Designing a Minibinder for the TirS TIR Domain

The surface this binder covers is largely helical, with leucine, isoleucine and tyrosine side chains set among polar and charged neighbours. It belongs to the TIR domain of TirS, an NAD(+) hydrolase from Staphylococcus aureus. All structures and binding outcomes here come from computation, and none from measurement.

Target sequence: IEYDVFLSHSSLDKEDYVSKISEKLIEKGLKVFEDVKVFEIGKSQTETMNMGILNSRFVVVFLSPNFIESGWSRYEFLSFLNREINEEHVIILPIWHKVSVEDVRAYNPYLVDKYALNTSDFSIEEIVEKIYQVI

Starting binder, 90 residues: QSEAEMLVAEIIESSRKQLRKIEKEGVNTPYLKELKRKYEALLEVSEDIQEKLDSGEFDPEDPEVQDYIYEALLEGMMSIKNLKEEHRRQ

Predicted starting complex, target first:
């Protein structure tokens, strides 16, 4: 395991929230895999994403309207679920951003039942601190 | 290699690992017997999908194949998850 956190997000959310969350996690000494567009020569985008999931202790997902439009493929979700059932502890921590329960349920019902942090309730600093405490 | 092929290989490897762990503990409780049975079922369906992908019977780009693979693997995984959650409540 090479990384502490795979920060799964839409590239459209990177400049505002995700970059700030990633920066603060790194400042706390965590190894963060935040960008699935960093390709090794000869590897597909799918292979790079799977490596991030498999080589990280935790997956933090920035669950936003942009993420719902372009986020996890069904197979990426199954890879994550497979890991979570076999390791018998929480692997995924959703951060809900500008999404309703109805939005999340339509996207992926599994995520509705997960304990999640909401940007409407917590500042970026509070979210980072809560992630650090879980990890 | 397709996304489906990578996923199936991952599930096969992890399911075999879990079955080896269960065998080492001794399959002598109702929970462990049922857990073993569910991992065997997931492994069996995963190996069948892998064989069909390897032979070309399944085209990984065919939406109907993608739907089948997703539903079959999800069903197997959720069966294991639900059993583990029920056991924790006891």
């Amino acid at each position: 395991i090479e990384y502490d956190v795979f920060l799964s997000h839409s590239s459209l959310d990177k400049e505002d929230y995700v970059s700030k969350i990633s920066e603060k996690l790194i400042e706390k000494g965590l190894k963060v895999f935040e960008d699935v567009k960093v390709f090794e020569i000869g590897k597909s985008q799918t292979e790079t994403m799977n490596m991030g999931i498999l080589n990280s202790r935790f997956v933090v997902v920035f669950l936003s309207p942009n993420f719902i439009e372009s986020g996890w493929s069904r197979y990426e979700f199954l890879s994550f679920l497979n890991r979570e059932i076999n390791e018998e502890h929480v692997i995924i921590l959703p951060i809900w951003h500008k999404v309703s329960v109805e939005d999340v349920r339509a996207y992926n019902p599994y995520l509705v039942d997960k304990y999640a942090l909401n940007t409407s309730d917590f500042s970026i600093e509070e979210i980072v601190e809560k992630i650090y405490q879980v990890i | 290699q397709s996304e489906a092929e990578m996923l199936v290989a991952e599930i096969i490897e992890s399911s075999r690992k879990q079955l080896r762990k269960i065998e080492k503990e001794g399959v002598n409780t109702p929970y462990l017997k049922e857990l073993k049975r569910k991992y065997e079922a997931l492994l069996e369906v995963s190996e069948d999908i892998q064989e069909k992908l390897d032979s070309g019977e399944f085209d990984p780009e065919d939406p109907e194949v993608q739907d089948y693979i997703y539903e079959a693997l999800l069903e197997g995984m959720m069966s294991i998850k639900n059993l583990k959650e029920e056991h924790r409540r006891q």

Each mutant is compared with the parent, the best design so far. Target residues are always marked as such, and all others belong to the binder.

Assuming a mutant with S14->G and K17->R were built, would it beat the parent at binding the target?

Result: Probably not; they are predicted to be even, and the parent stays. In helix 1, S14 hydrogen-bonds to target N82 and N86, whereas glycine only grazes the latter. Position 17 makes no lasting contact either way. A new salt bridge from K21 to target E88 may offset the loss.

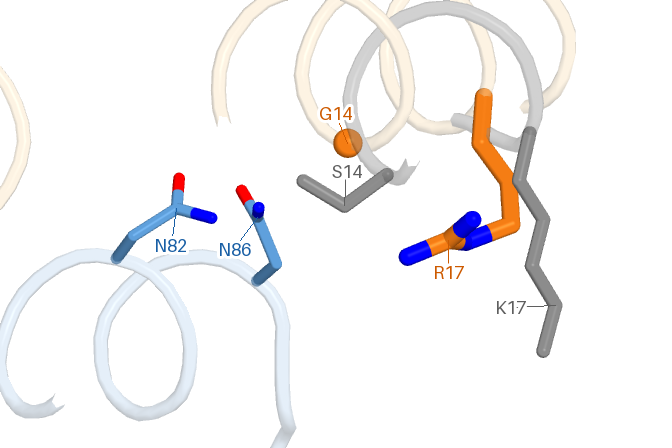
S14->G and K17->R with target N82 and N86, showing old side chains in gray, new ones in orange and target residues in blue. The close-ups each come from a single predicted structure, whose polar contacts are dashed; only those that persist from model to model count as bonds in the text.

Would Q18->A, Q66->F and K81->R disrupt binding to the target?

Result: Yes, predicted binding slips slightly, so they are dropped. Alanine largely gives up Q18's packing against target N86. In helix 3, F66 rests on target R74 and Y75 but loses a backbone hydrogen bond. R81 still lies against target I85 and Y110, now with its positive charge near target K114. Any of these could contribute.

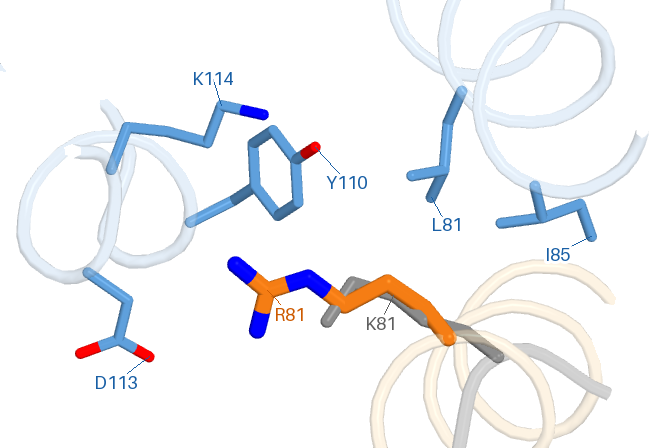
K81->R with target I85, Y110 and K114.

Would A4->I and M77->T tighten or loosen the grip on the target?

Result: Loosen it slightly, by prediction, and the parent stays. Position 4 touches target Y75 either way. From helix 3, M77 spreads over target L78, L81, N82 and I85, while the shorter threonine reaches only target L81 and I85. Neither substitution is tested alone, so the cause is uncertain.

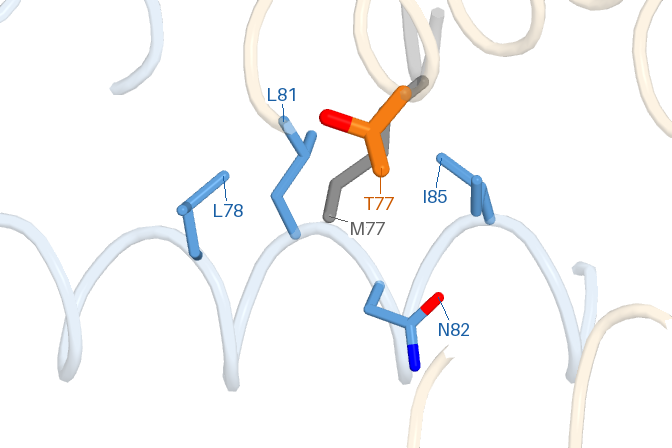
M77->T with target L78, L81, N82 and I85.

What happens to binding when the binder carries L7->Y and Y70->M?

Result: Predicted binding stays level, and neither is kept. Y7 remains against target Y75 and S79, exchanging target L78 for target E76. M70 covers target R74 and L78 as tyrosine does, suggesting that another sizeable, mostly nonpolar side chain can serve there.

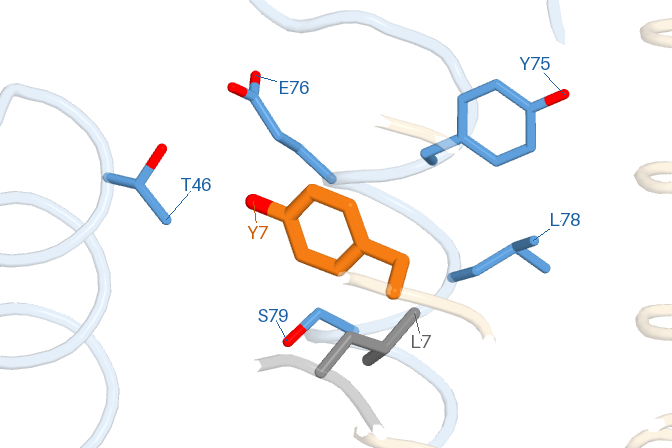
L7->Y with target Y75, E76, L78 and S79.

For M6->I with Q18->A, in which direction does binding move, if any?

Result: No change is predicted, and the parent stays. Isoleucine loses M6's packing against target T46 and E47, and A18 hardly reaches target N86. These contacts may be dispensable, or gains such as a hydrogen bond from E3 to target T46 may compensate.

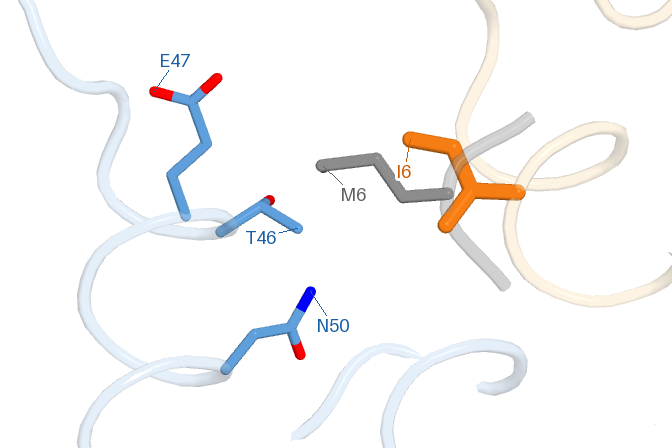
M6->I with target T46, E47 and N50.

Can I11->Q, S14->I and Q18->G be regarded as beneficial for engaging the target?

Result: No, they are predicted to be slightly detrimental and are dropped. Q11 replaces packing with a hydrogen bond to target N82, I14 makes the opposite trade at target N82 and N86, and G18 loses contact. Helix 3 also sheds some packing, including L73 against target L78, which may contribute.

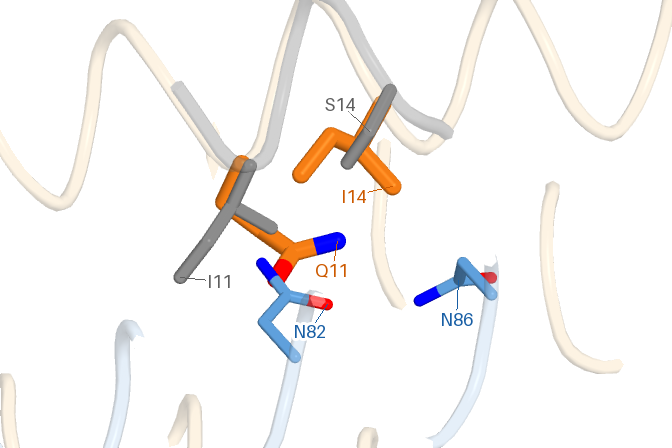
S14->I and I11->Q with target N82 and N86.

If a mutant with S15->T, L74->E and M77->S were built, would it bind better than the parent?

Result: Most likely, yes; predicted binding improves, and it becomes the parent. E74 preserves packing against target L78 and adds a salt bridge to the positively charged target R74. The small S77 merely brushes target N82 and I85, so methionine's broad contact appears unnecessary. Position 15 stays off the interface. No single substitution can take the credit.

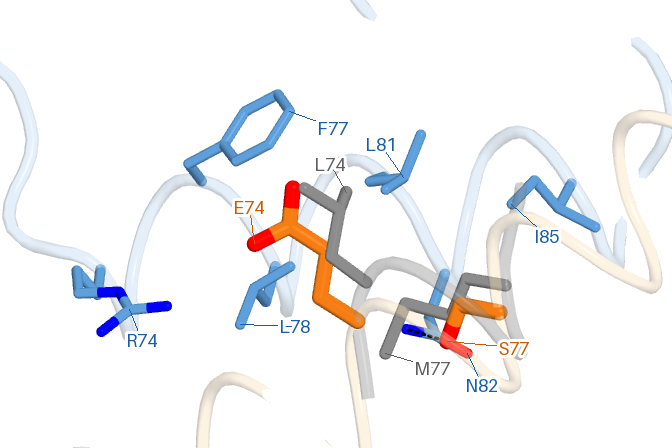
M77->S and L74->E with target R74, L78, N82 and I85.

Would E3->Y, E71->Y and S77->V disrupt binding?

Result: Yes, modelled binding is weaker, and the parent stays. Y3 packs widely and hydrogen-bonds to target E76 and the backbone of target Q45. V77 meets target L78, L81 and N82, while position 71 remains marginal. The added contact brings no net benefit, and E74 loses its salt bridge. Valine and threonine both branch near the backbone, a shape that may suit helical position 77 poorly.

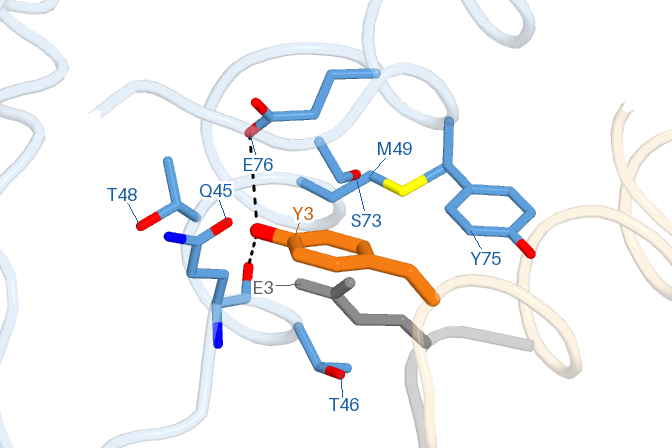
E3->Y with target Q45, T46, Y75 and E76.

Would M6->I, E74->L and E75->K tighten or loosen the grip?

Result: Neither, according to the prediction, so none is carried forward. I6 has little contact, and position 75 has no steady partner. L74 keeps its packing against target L78 but cannot form a salt bridge with target R74. That bridge alone therefore seems unlikely to explain the parent's earlier gain.

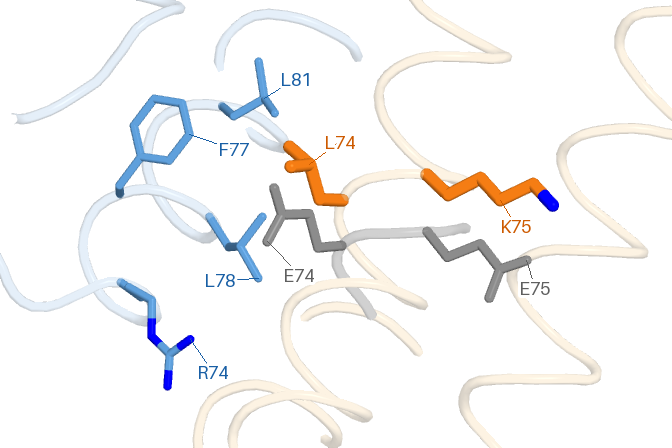
E74->L and E75->K with target R74, F77, L78 and L81.

What happens to binding with Q1->M and F58->Y?

Result: It is expected to stay level, and the parent is retained. Both positions lie in loops. Methionine loses Q1's glancing contact with target T46, and neither ring at position 58 engages the target, which fits the lack of effect.

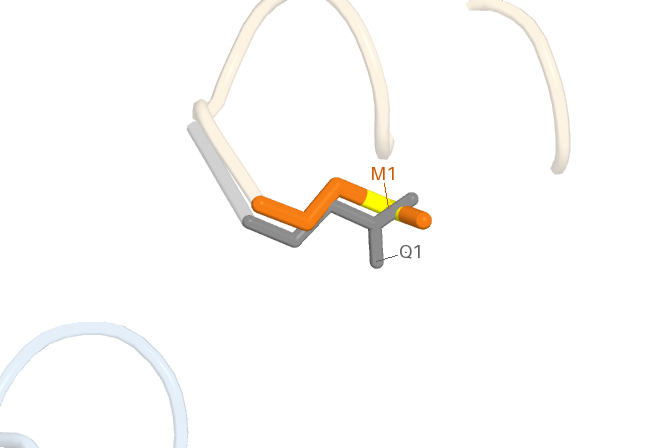
Q1->M, with no target residue near enough to draw.

Which way, if any, does binding move with E10->L, I11->Y and Y39->L?

Result: Computed binding moves neither way, and the parent stays. Leucine cannot make E10's hydrogen bonds to target N50, Y75 and S79, or the one from Y39 in helix 2 to target N86. Y11, however, packs against target L78 and N82 and hydrogen-bonds to their backbone, perhaps balancing the losses.

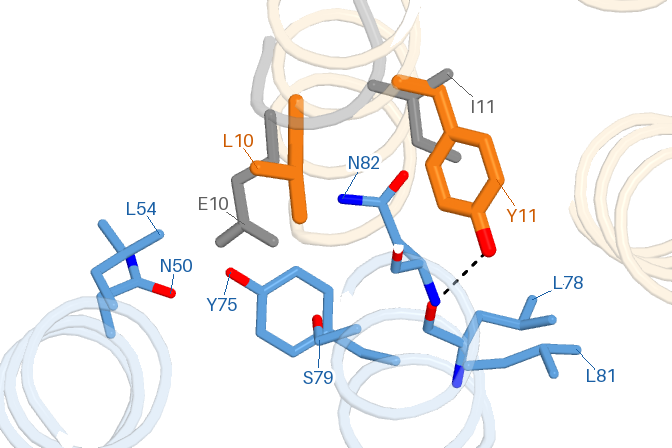
E10->L and I11->Y with target N50, L78, S79 and N82.

Can F58->Y and K81->G be regarded as beneficial for engaging the target?

Result: Yes, predicted binding improves, and this mutant becomes the parent. Glycine removes most of K81's packing against target I85 and Y110, and the binder shifts. Q18 and Y39 now hydrogen-bond to the backbone of target N86 and I85, respectively, and K21 forms a salt bridge with target E88. Y58 makes no steady contact and appears in an earlier neutral mutant, so the likelier cause is that removing the long lysine lets the binder settle differently.

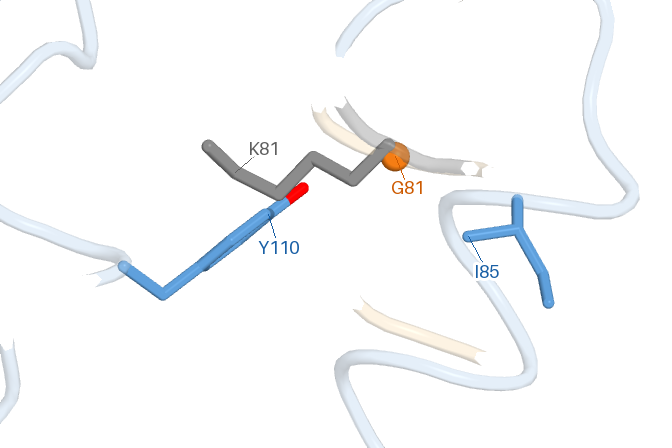
K81->G with target I85 and Y110, the old binder overlaid on the new pose.

Assuming a mutant with V8->A, T29->S and E75->K were built, would it beat the parent?

Result: Most likely, by a slight predicted margin, and it becomes the parent. None of these positions holds the target before or after. L7 regains packing against target S79, but the contacts do not otherwise explain the gain.

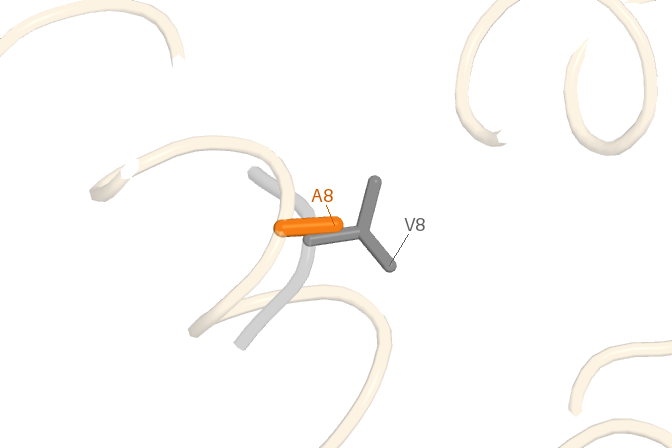
V8->A, with no target residue near enough to draw.

Would L7->Y, K21->Y and E85->Y disrupt binding?

Result: Yes, predicted binding is far weaker, and the parent stays. Neutral tyrosines remove the salt bridges from K21 to target E88 and from E85 to target K114. Y7 and Y85 both add hydrogen bonds to the target backbone, while I11 loses its packing against target L78 and N82. Since L7->Y is tolerated in an earlier mutant, the lost charge pairs are the likelier cause, although Y7 may fit this pose differently.

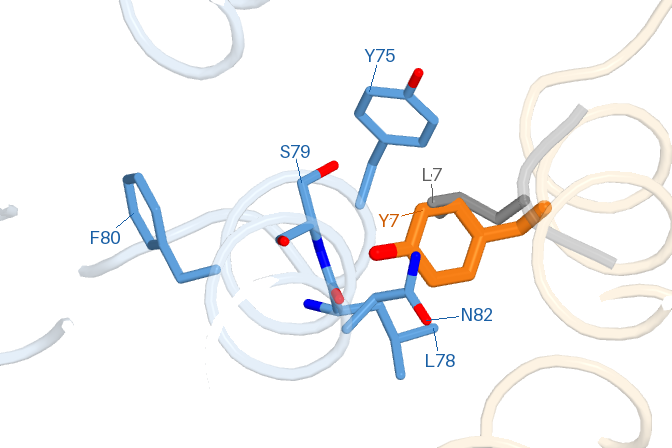
L7->Y with target Y75, L78, S79 and N82.

Would L7->I, Y70->G and I80->E tighten or loosen the grip?

Result: Loosen it greatly, by prediction, so they are dropped. The mutant cannot be placed reliably on the target, leaving its contacts unknown. In the parent, L7 and Y70 both cover target Y75 and L78, and I80 rests on target I85. Reshaping position 7, removing a ring and putting a charge against a nonpolar patch plausibly undermine the interface's core, though their shares cannot be separated.

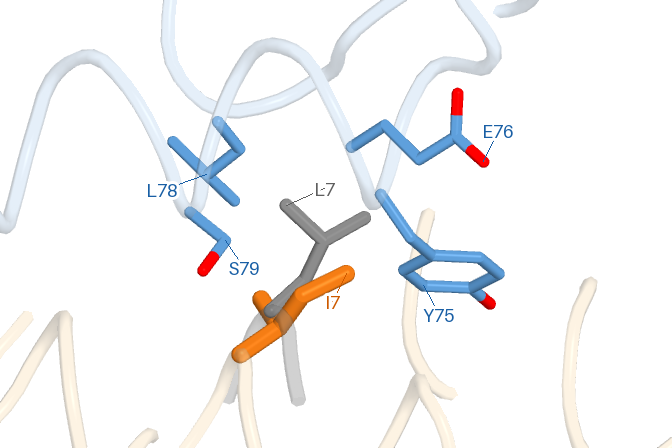
L7->I with target Y75, E76, L78 and S79, the old binder overlaid on the new pose.

The best design overall carries V8->A, S15->T, T29->S, F58->Y, L74->E, E75->K, M77->S and K81->G. It is predicted to bind far better than the starting design, with a confidently modelled interface.

Final sequence: QSEAEMLAAEIIESTRKQLRKIEKEGVNSPYLKELKRKYEALLEVSEDIQEKLDSGEYDPEDPEVQDYIYEALEKGSMSIGNLKEEHRRQ

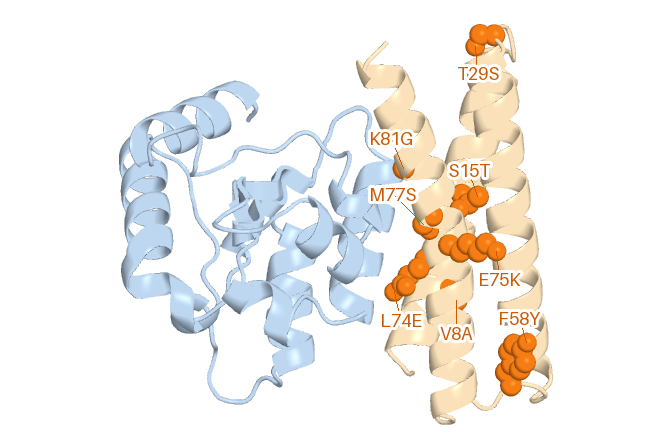
The final complex, with the target pale blue, the binder pale orange and side chains that differ from the start as orange spheres.

Against this target, the predictions favor a largely nonpolar core supplied by helices 1 and 3. L7, I11, Y70 and L73 gather around target L78, M78 covers target F77, L81 and Y110, and I80 meets target I85. Alongside them, small residues appear to suit positions 77 and 81, here serine and glycine, even though larger ones touch more of the target.

Around that core, they favor hydrogen-bonding side chains: S14, Q18, Y39 and K84 engage the stretch from target N82 to target E87. They also favor complementary charges, with K21 facing target E88, E85 facing target K114, and D67 and E74 facing target R74, though the E74 bridge looks replaceable.

The predictions argue against trading the charges at positions 21 and 85 for aromatic bulk, and against stripping position 70 while charging position 80. More tentatively, they disfavor threonine or valine at position 77 and arginine at position 81. Each of these cautions rests on substitutions made in combination.